The target is an HTH lysR-type domain-containing protein from Nocardia jinanensis.

Target sequence, possibly a single domain: MRHLAAFVALCEEGTYTRAATRLHLTQPSLSRTVQDLERVLDTELVVRGTRGPELTVDGHEFLARARRILTDLTALRNDLGGRAEVRLGFAWLLPSDWFAGVRA

Starting nanobody, numbered sequentially like the target: EVQLVESGGGLVQPGGSLRLSCAASGRTDSTKLLGWFRQAPGKGRELVASILSGSDGAYYPDSVEGRFTISRDNAKRMVYLQMNSLRAEDTAVYYCAADVRISLRDNWDYWGQGTQVTVSS

A model of the two together, with the target as the first chain:
Amino acid sequence: MRHLAAFVALCEEGTYTRAATRLHLTQPSLSRTVQDLERVLDTELVVRGTRGPELTVDGHEFLARARRILTDLTALRNDLGGRAEVRLGFAWLLPSDWFAGVRA
Amino acid sequence: EVQLVESGGGLVQPGGSLRLSCAASGRTDSTKLLGWFRQAPGKGRELVASILSGSDGAYYPDSVEGRFTISRDNAKRMVYLQMNSLRAEDTAVYYCAADVRISLRDNWDYWGQGTQVTVSS
């Protein structure tokens, strides 16, 4: 979940600096978090361009699904959050087998 | 090199619908990403939809997810934005844009002149 949120924040903010600020991370920490996601997925999502970060085709397709996953997790948490003791560990929700199903 | 011309903007009541069209001409085979941005008075441009030129991969931010749909017709060189359940906050100038890469910012390569959408009761 943290890795997924980092990628989505990068895409929404458009630069590593703004995404890092939004997530209260340093820029190197955000960059490593996104690189870790790419390693887990065995897929390049983001490349460096002369005008800043750009997506690969896979990155653009993954972004839509990643956004949907985060929205659904937020909705699930809200449905369960009426019981204050129930919490989902969002970082726990990023096992590699989840991403194998996301492309379908 | 690529020219983009929007149409379909106008005045609509809250809850209403509009369909924007974007006609592309020139060297359109070089573009990878097609999309729509909007800019409300006093605000920066924001992406509201993007679609890959070579596949059906489409992306929407939360603010329009479920209400807006981007599509394209490659044979006619058209890009469309169907806007449903319009709200006052959707009032903006809408721009068609195209990029030869998949940029994360609003620095895409080609832009239309914009079409005004006004949602007012």

Every structure and binding outcome described here comes from computation, and none was measured in an experiment.

## Design 1: I102S

I102, in the nanobody's CDR3, made a backbone-to-backbone hydrogen bond with target L55 and packed against target L55, V57 and H60. Replacing it with serine was predicted to be very harmful. No reliable binding pose emerged. Serine can still offer backbone hydrogen bonds, so the likely problem was the loss of a nonpolar side chain covering this patch.

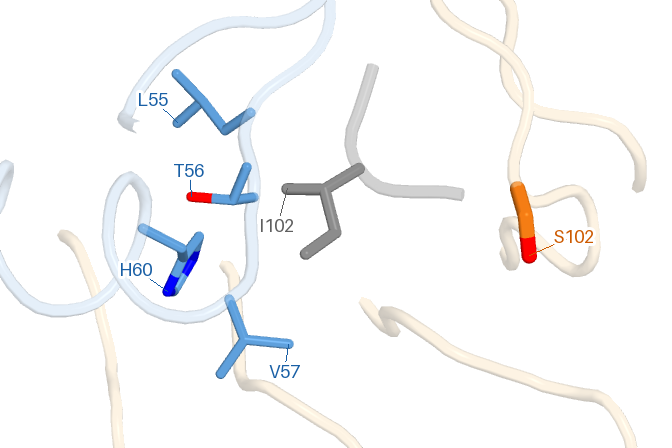
I102S overlaid on the earlier pose near target L55, T56, V57 and H60, with the old side chain gray, the new one orange and target residues blue. The close-ups each come from a single predicted structure, whose polar contacts are dashed; some don't hold up in repeat predictions, and the text doesn't count them.

## Design 2: I102F

Again from the starting design, the isoleucine lying against target L55, V57 and H60 became phenylalanine. The prediction was strongly harmful, and the complex could not be modelled with confidence. Being hydrophobic was evidently not enough. A broad, rigid ring may not fit where the backbone also has to sit close to the target's strand.

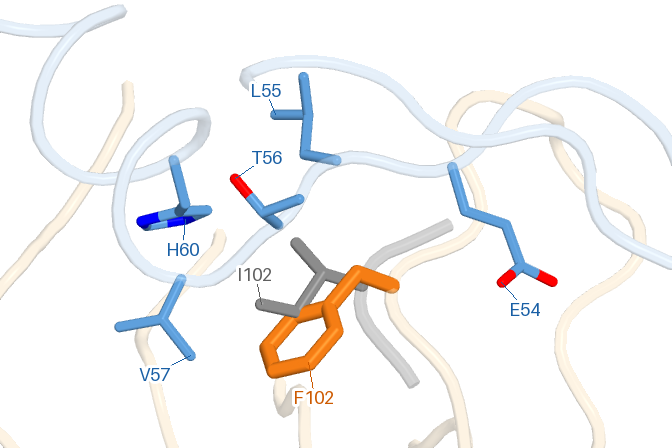
I102F with target E54, L55, T56, V57 and H60.

## Design 3: L33I and I102T

CDR1 residue L33 rested against target H60, which I102 also touched. The pair of mutations was predicted to be very harmful, leaving the nanobody's placement uncertain. Threonine keeps isoleucine's beta branch but is shorter and polar, which could weaken the packing. The effect of L33I cannot be separated from that.

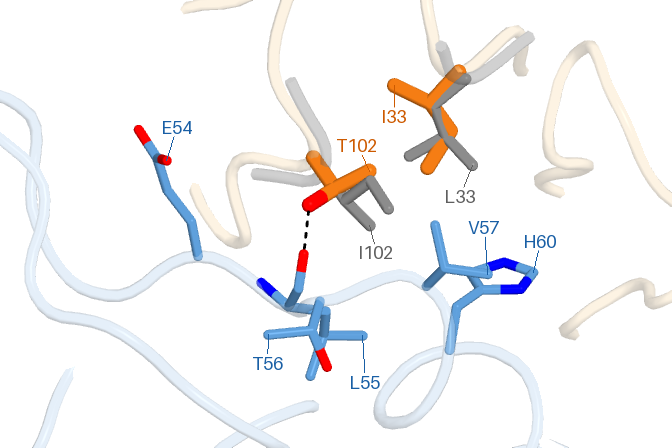
I102T and L33I with target E54, L55, T56, V57 and H60.

## Design 4: I102V

This mutation removed a single carbon from the side chain that packed on target L55, V57 and H60. It was predicted to be highly harmful, with no dependable pose. Taken with serine and phenylalanine, valine suggests that the site needs isoleucine's particular length and shape as well as its hydrophobicity.

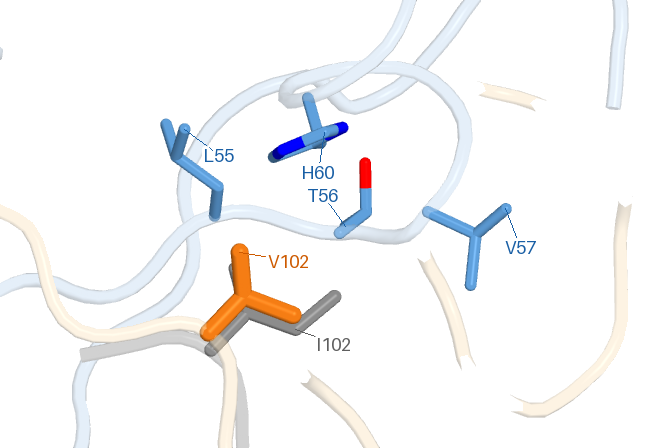
I102V with target L55, T56, V57 and H60.

## Design 5: N107P and D109E

Both CDR3 residues engaged target R51, N107 through packing and hydrogen bonds involving each partner's backbone, and D109 through a salt bridge. Changing them was predicted to be very harmful, and the binding mode became unclear. Proline lacks a backbone NH and restricts the loop, while glutamate holds its charge farther out. Either could have upset the arrangement around R51.

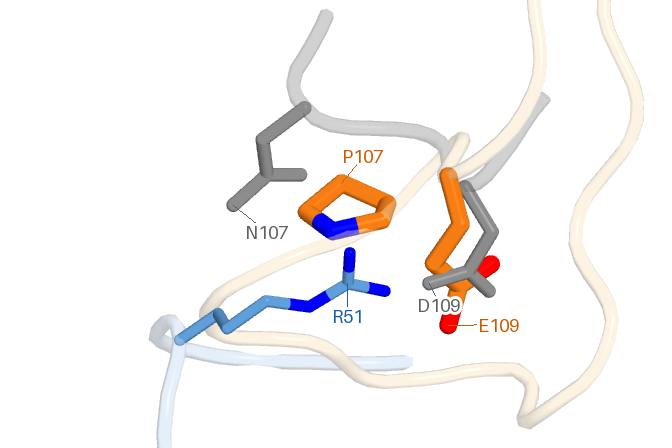
N107P and D109E overlaid on the earlier pose beside target R51.

## Design 6: S103R and L104F

In CDR3, S103 only grazed target R51 and E54, whereas L104 packed against target L10, C11, P53 and L55. Together the mutations were predicted to be harmful. Without a trustworthy pose, there were no new contacts to interpret. Both side chains grew, so crowding is plausible, but this design could not show which was responsible.

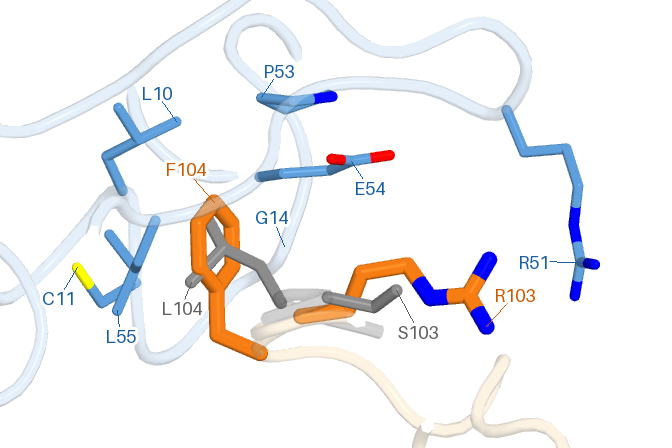
S103R and L104F with target L10, C11, G14, R51, P53, E54 and L55.

## Design 7: G57P

G57, in CDR2, made only faint contact with target H60 and E61. Proline here was predicted to be helpful, and this became the working design.

P57 itself just brushed target H60, A64 and R65, but its neighbors adjusted. Binder L52 traded its packing on target E61 for target V57, and binder S55 began packing on E61. Swapping flexible glycine for proline probably steadied CDR2 in a shape that suited this helix.

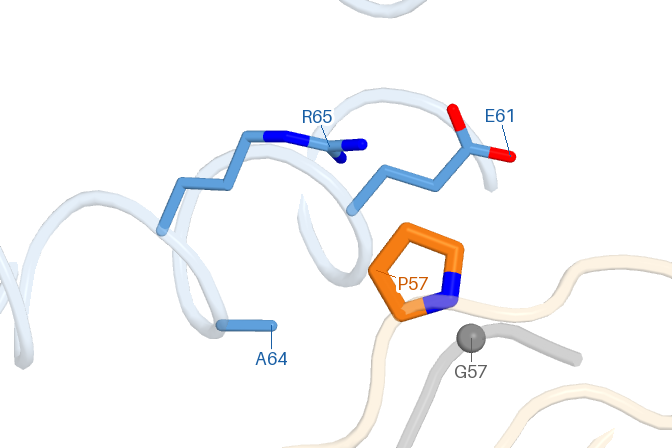
G57P with target E61, A64 and R65.

## Design 8: L104F and R105D

In the working design, L104 packed on target C11, G14, P53 and L55, and R105 lay against G14. The combination was predicted to be severely harmful and yielded no convincing complex. Phenylalanine had now appeared in two unfavorable designs, which cast suspicion on its bulk, although the charge reversal at 105 could also have contributed.

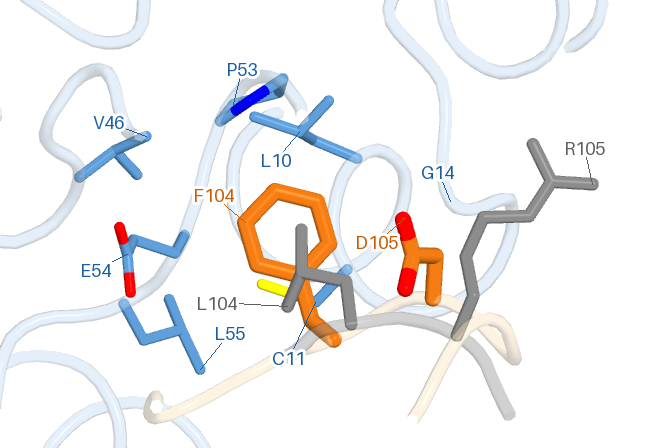
L104F and R105D with target L10, C11, G14, V46, P53, E54 and L55.

## Design 9: R105H and N107D

R105 packed on target G14, while N107 by now scarcely reached target R51. This pair was predicted to be harmful. H105 hydrogen-bonded to the backbones of target G14 and R51, and D107 made a hydrogen bond to R51 through its own backbone. These contacts do not explain the decline, but they show that added hydrogen bonds need not improve a design.

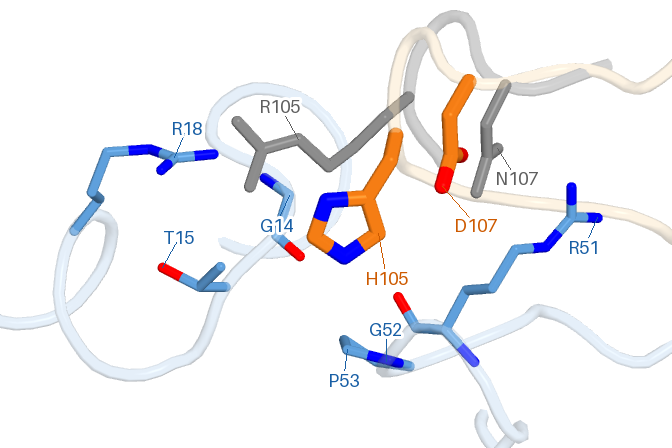
R105H and N107D with target G14, T15, R18, R51 and P53.

## Design 10: G54S and S103R

Neither G54 in CDR2 nor S103 in CDR3 had a consistent target contact in the working design. Mutating both was predicted to be very helpful, and both mutations were carried forward.

R103 packed on target R51 and E54 and formed a salt bridge with E54, apparently outweighing its closeness to the positive charge of R51. S54 still made no lasting contact. The arginine is the likelier contributor, though the serine could have influenced the shape of CDR2. The result also suggests that L104F was the problem in design 6.

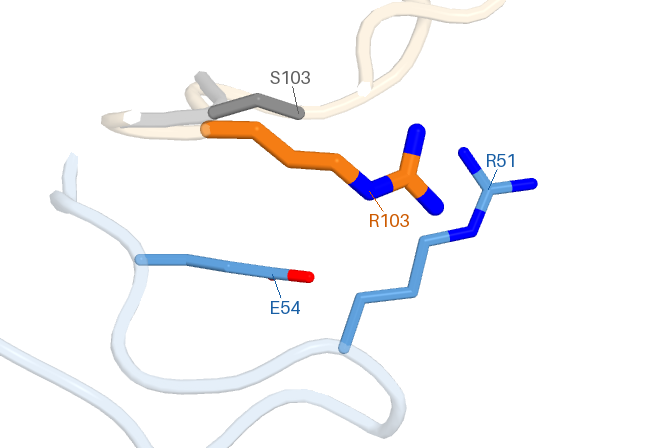
S103R with target R51 and E54.

## Design 11: R103S and L104F

R103 lay along target R51 and bridged to E54, next to L104 on target C11, G14, P53 and L55. Restoring serine while introducing phenylalanine was predicted to be very harmful.

S103 hardly touched R51 and had no bridge to E54. F104 kept leucine's partners and added target L10 and E54. Binder D99 gained a salt bridge with R51, while binder R101 came near that like charge. The wider contacts evidently did not make up for the lost arginine, a poorly fitting ring, or both.

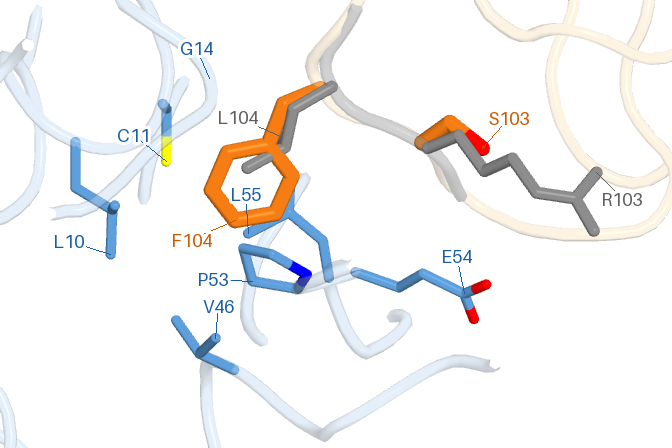
R103S and L104F with target L10, C11, G14, P53, E54 and L55.

## Design 12: R103S and L104V

The residue bridging to target E54 again became serine, and the leucine on target C11, G14, P53 and L55 was shortened to valine. A strongly harmful effect was predicted.

V104 reached the same partners as leucine, but S103 only skimmed R51, and binder L33 lost its packing on target H60. Binder D99 and R101 approached R51 as in design 11. Losing R103 is a plausible shared cause, though valine may also fill its site less well.

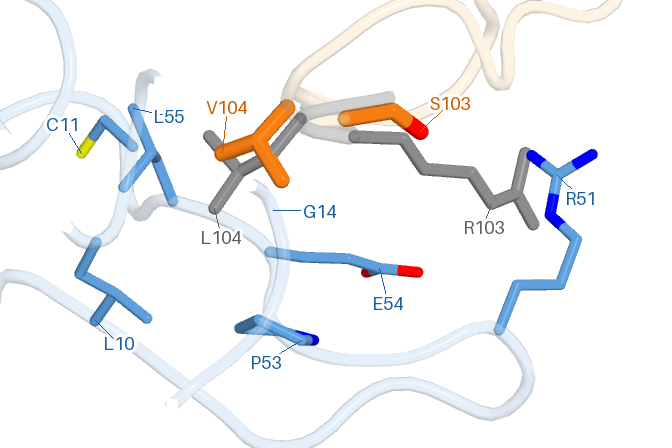
R103S and L104V with target C11, G14, R51, P53, E54 and L55.

## Design 13: I51E and I102R

CDR2 residue I51 had marginal contact with target H60. I102 retained its backbone bond to target L55 and packed on L55, T56, V57 and H60. Putting charges at both positions was predicted to be very harmful, and no clear pose was found. Arginine probably suited the snug site at 102 poorly. Position 51 usually faces into a nanobody's core, so glutamate may also have disturbed the fold.

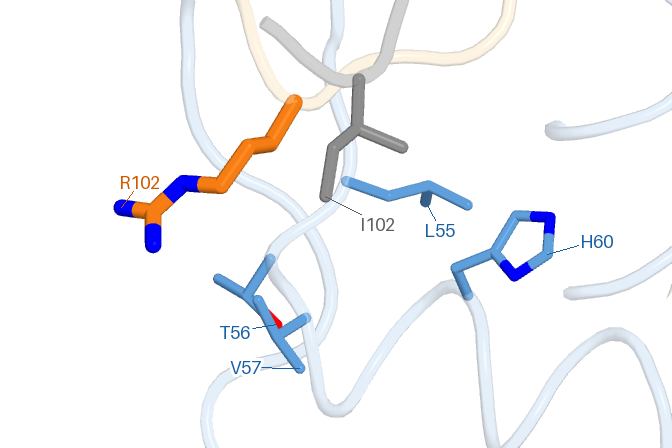
I102R overlaid on the earlier pose near target L55, T56, V57 and H60.

## Design 14: L104F and D109Y

L104 sat against target C11, G14, P53 and L55, and D109 paired with target R51. The two aromatic replacements were predicted to be highly harmful, with the complex left unresolved. Tyrosine cannot make aspartate's salt bridge, but L104F was already suspect, so this says little about position 109 alone.

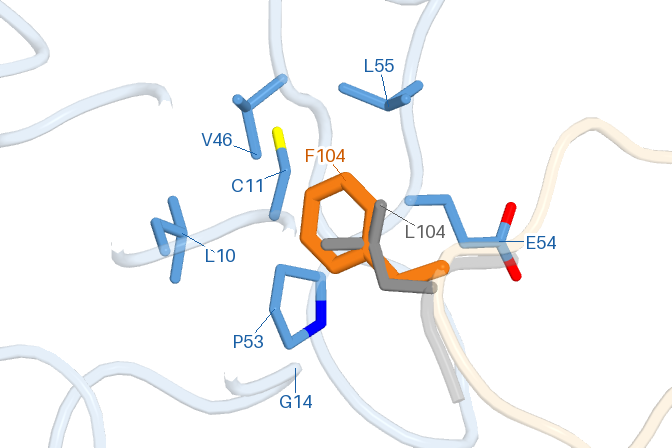
L104F with target L10, C11, G14, V46, P53, E54 and L55.

## Design 15: L52N and R103S

L52 covered target V57 and H60 from CDR2, while R103 packed on target R51 and formed the bridge to E54. For this pair the prediction was very harmful, and the nanobody had no well-defined position. The mutations removed a nonpolar contact in one loop and a charge pair in another, and either loss may have mattered.

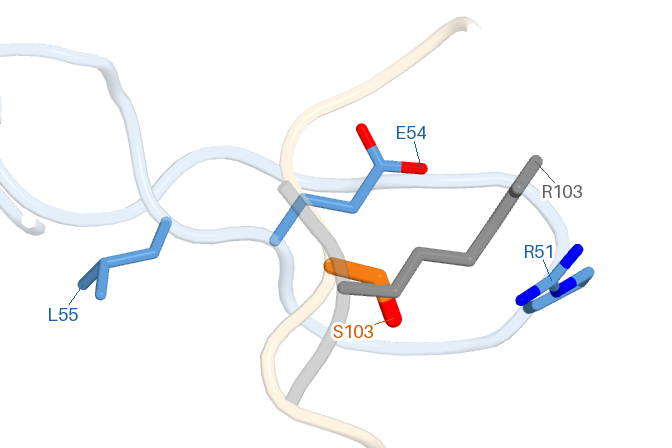
R103S with target R51, E54 and L55.

## Design 16: I102K and R103Y

These neighbors followed the target's strand, with I102 bonded to the L55 backbone and packed on L55 through V57 and H60, and R103 against R51 and E54. Replacing both was predicted to be severely harmful. No credible pose remained. Lysine brings a charge to a site that seems to want isoleucine's shape, and tyrosine gives up the charge that complemented E54.

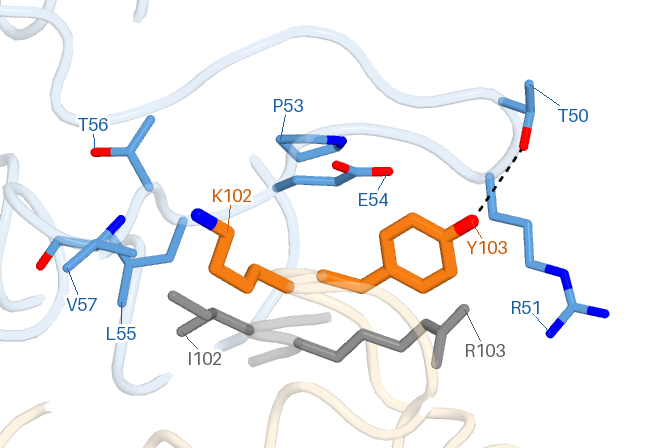
I102K and R103Y with target R51, P53, E54, L55, T56 and V57.

## Design 17: L104F

Here the leucine packing on target C11, G14, P53 and L55 was the only residue changed. By itself, phenylalanine was predicted to be very harmful.

F104 kept those contacts and also reached target V46, and binder E65 gained a salt bridge with target R68. However, binder I102 lost its packing on target T56, and binder R103 lost both its packing and its salt bridge with E54. The larger ring probably displaced the adjacent stretch of CDR3, which could also account for part of the earlier L104F results.

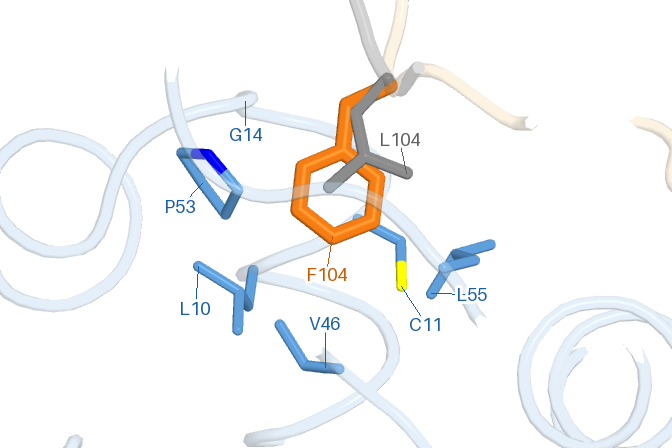
L104F with target C11, G14, V46, P53 and L55.

## Design 18: W108E and D109Q

At the far end of CDR3, W108 touched target R51 only lightly, and D109 formed a salt bridge with it. The mutations were predicted to be very harmful, and the pose became unreliable. Glutamine removes the charge at 109, and an acid one position earlier apparently did not compensate. The tryptophan may also have supported the loop from within the nanobody.

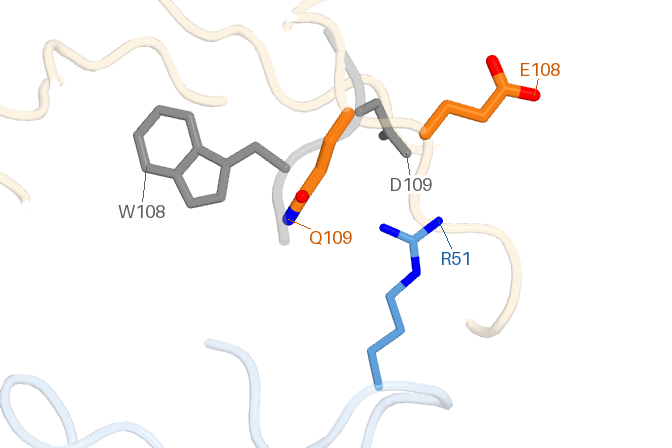
W108E and D109Q overlaid on the earlier pose beside target R51.

## Design 19: S55R and V100S

CDR2 residue S55 hydrogen-bonded to target E61, while V100 in CDR3 had no regular target contact. This pair was predicted to be helpful, and both mutations entered the working design.

R55 packed on target V57 and formed salt bridges with target D58 and E61, and binder P57 now packed on E61. S100 stayed clear of the target. A long, positive side chain suits this acidic patch and probably explains the gain, although V100S was not tested separately.

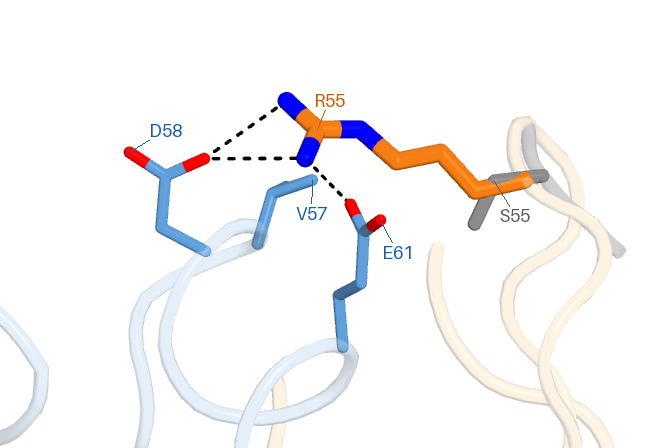
S55R with target V57, D58 and E61.

## What the predictions favor

Design 19 was the best overall. It carried G54S, S55R, G57P, V100S and S103R, had a confidently modelled interface, and was predicted to bind far better than the starting nanobody.

Final sequence: EVQLVESGGGLVQPGGSLRLSCAASGRTDSTKLLGWFRQAPGKGRELVASILSSRDPAYYPDSVEGRFTISRDNAKRMVYLQMNSLRAEDTAVYYCAADSRIRLRDNWDYWGQGTQVTVSS

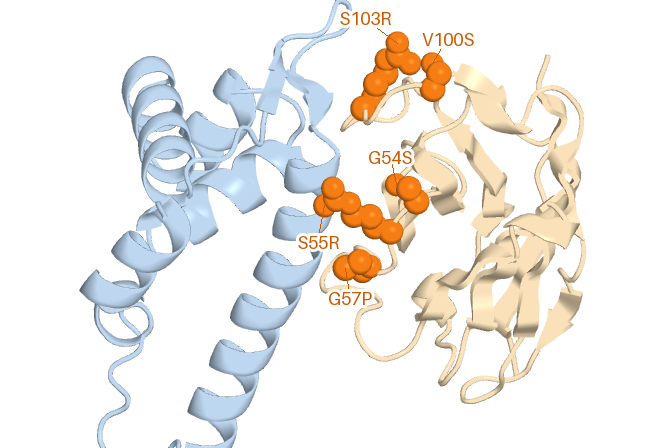
The whole final complex, with the target pale blue, the binder pale orange and side chains that differ from the start as orange spheres.

At the center of the interface, the predictions favor closely fitting aliphatic side chains. Binder I102 bonded to the target L55 backbone and packed on L55, T56, V57 and H60, while binder L104 fitted against target C11, G14, P53 and L55. Smaller or aromatic residues at 102 were unfavorable alone, as was phenylalanine at 104, and designs with a charge at 102 also fared badly.

Around that center, they favor complementary charges: binder R101 and R103 at target E54, binder R55 at target D58 and E61, and binder D109 at target R51. Removing the charge at 103 or 109 looks risky, although it was only tried alongside other mutations.

Along the target's helix, the favored design had proline at binder position 57, binder L33 and L52 packed on H60, and binder S50 hydrogen-bonded to it. Binder Y59 lay against target E12, L63, A64 and R67, and framework D62 paired with target R67. Overall, the predictions favor preserving the fit at 102 and 104, steadying CDR2, and placing arginines where lightly engaged positions can reach the target's acidic residues.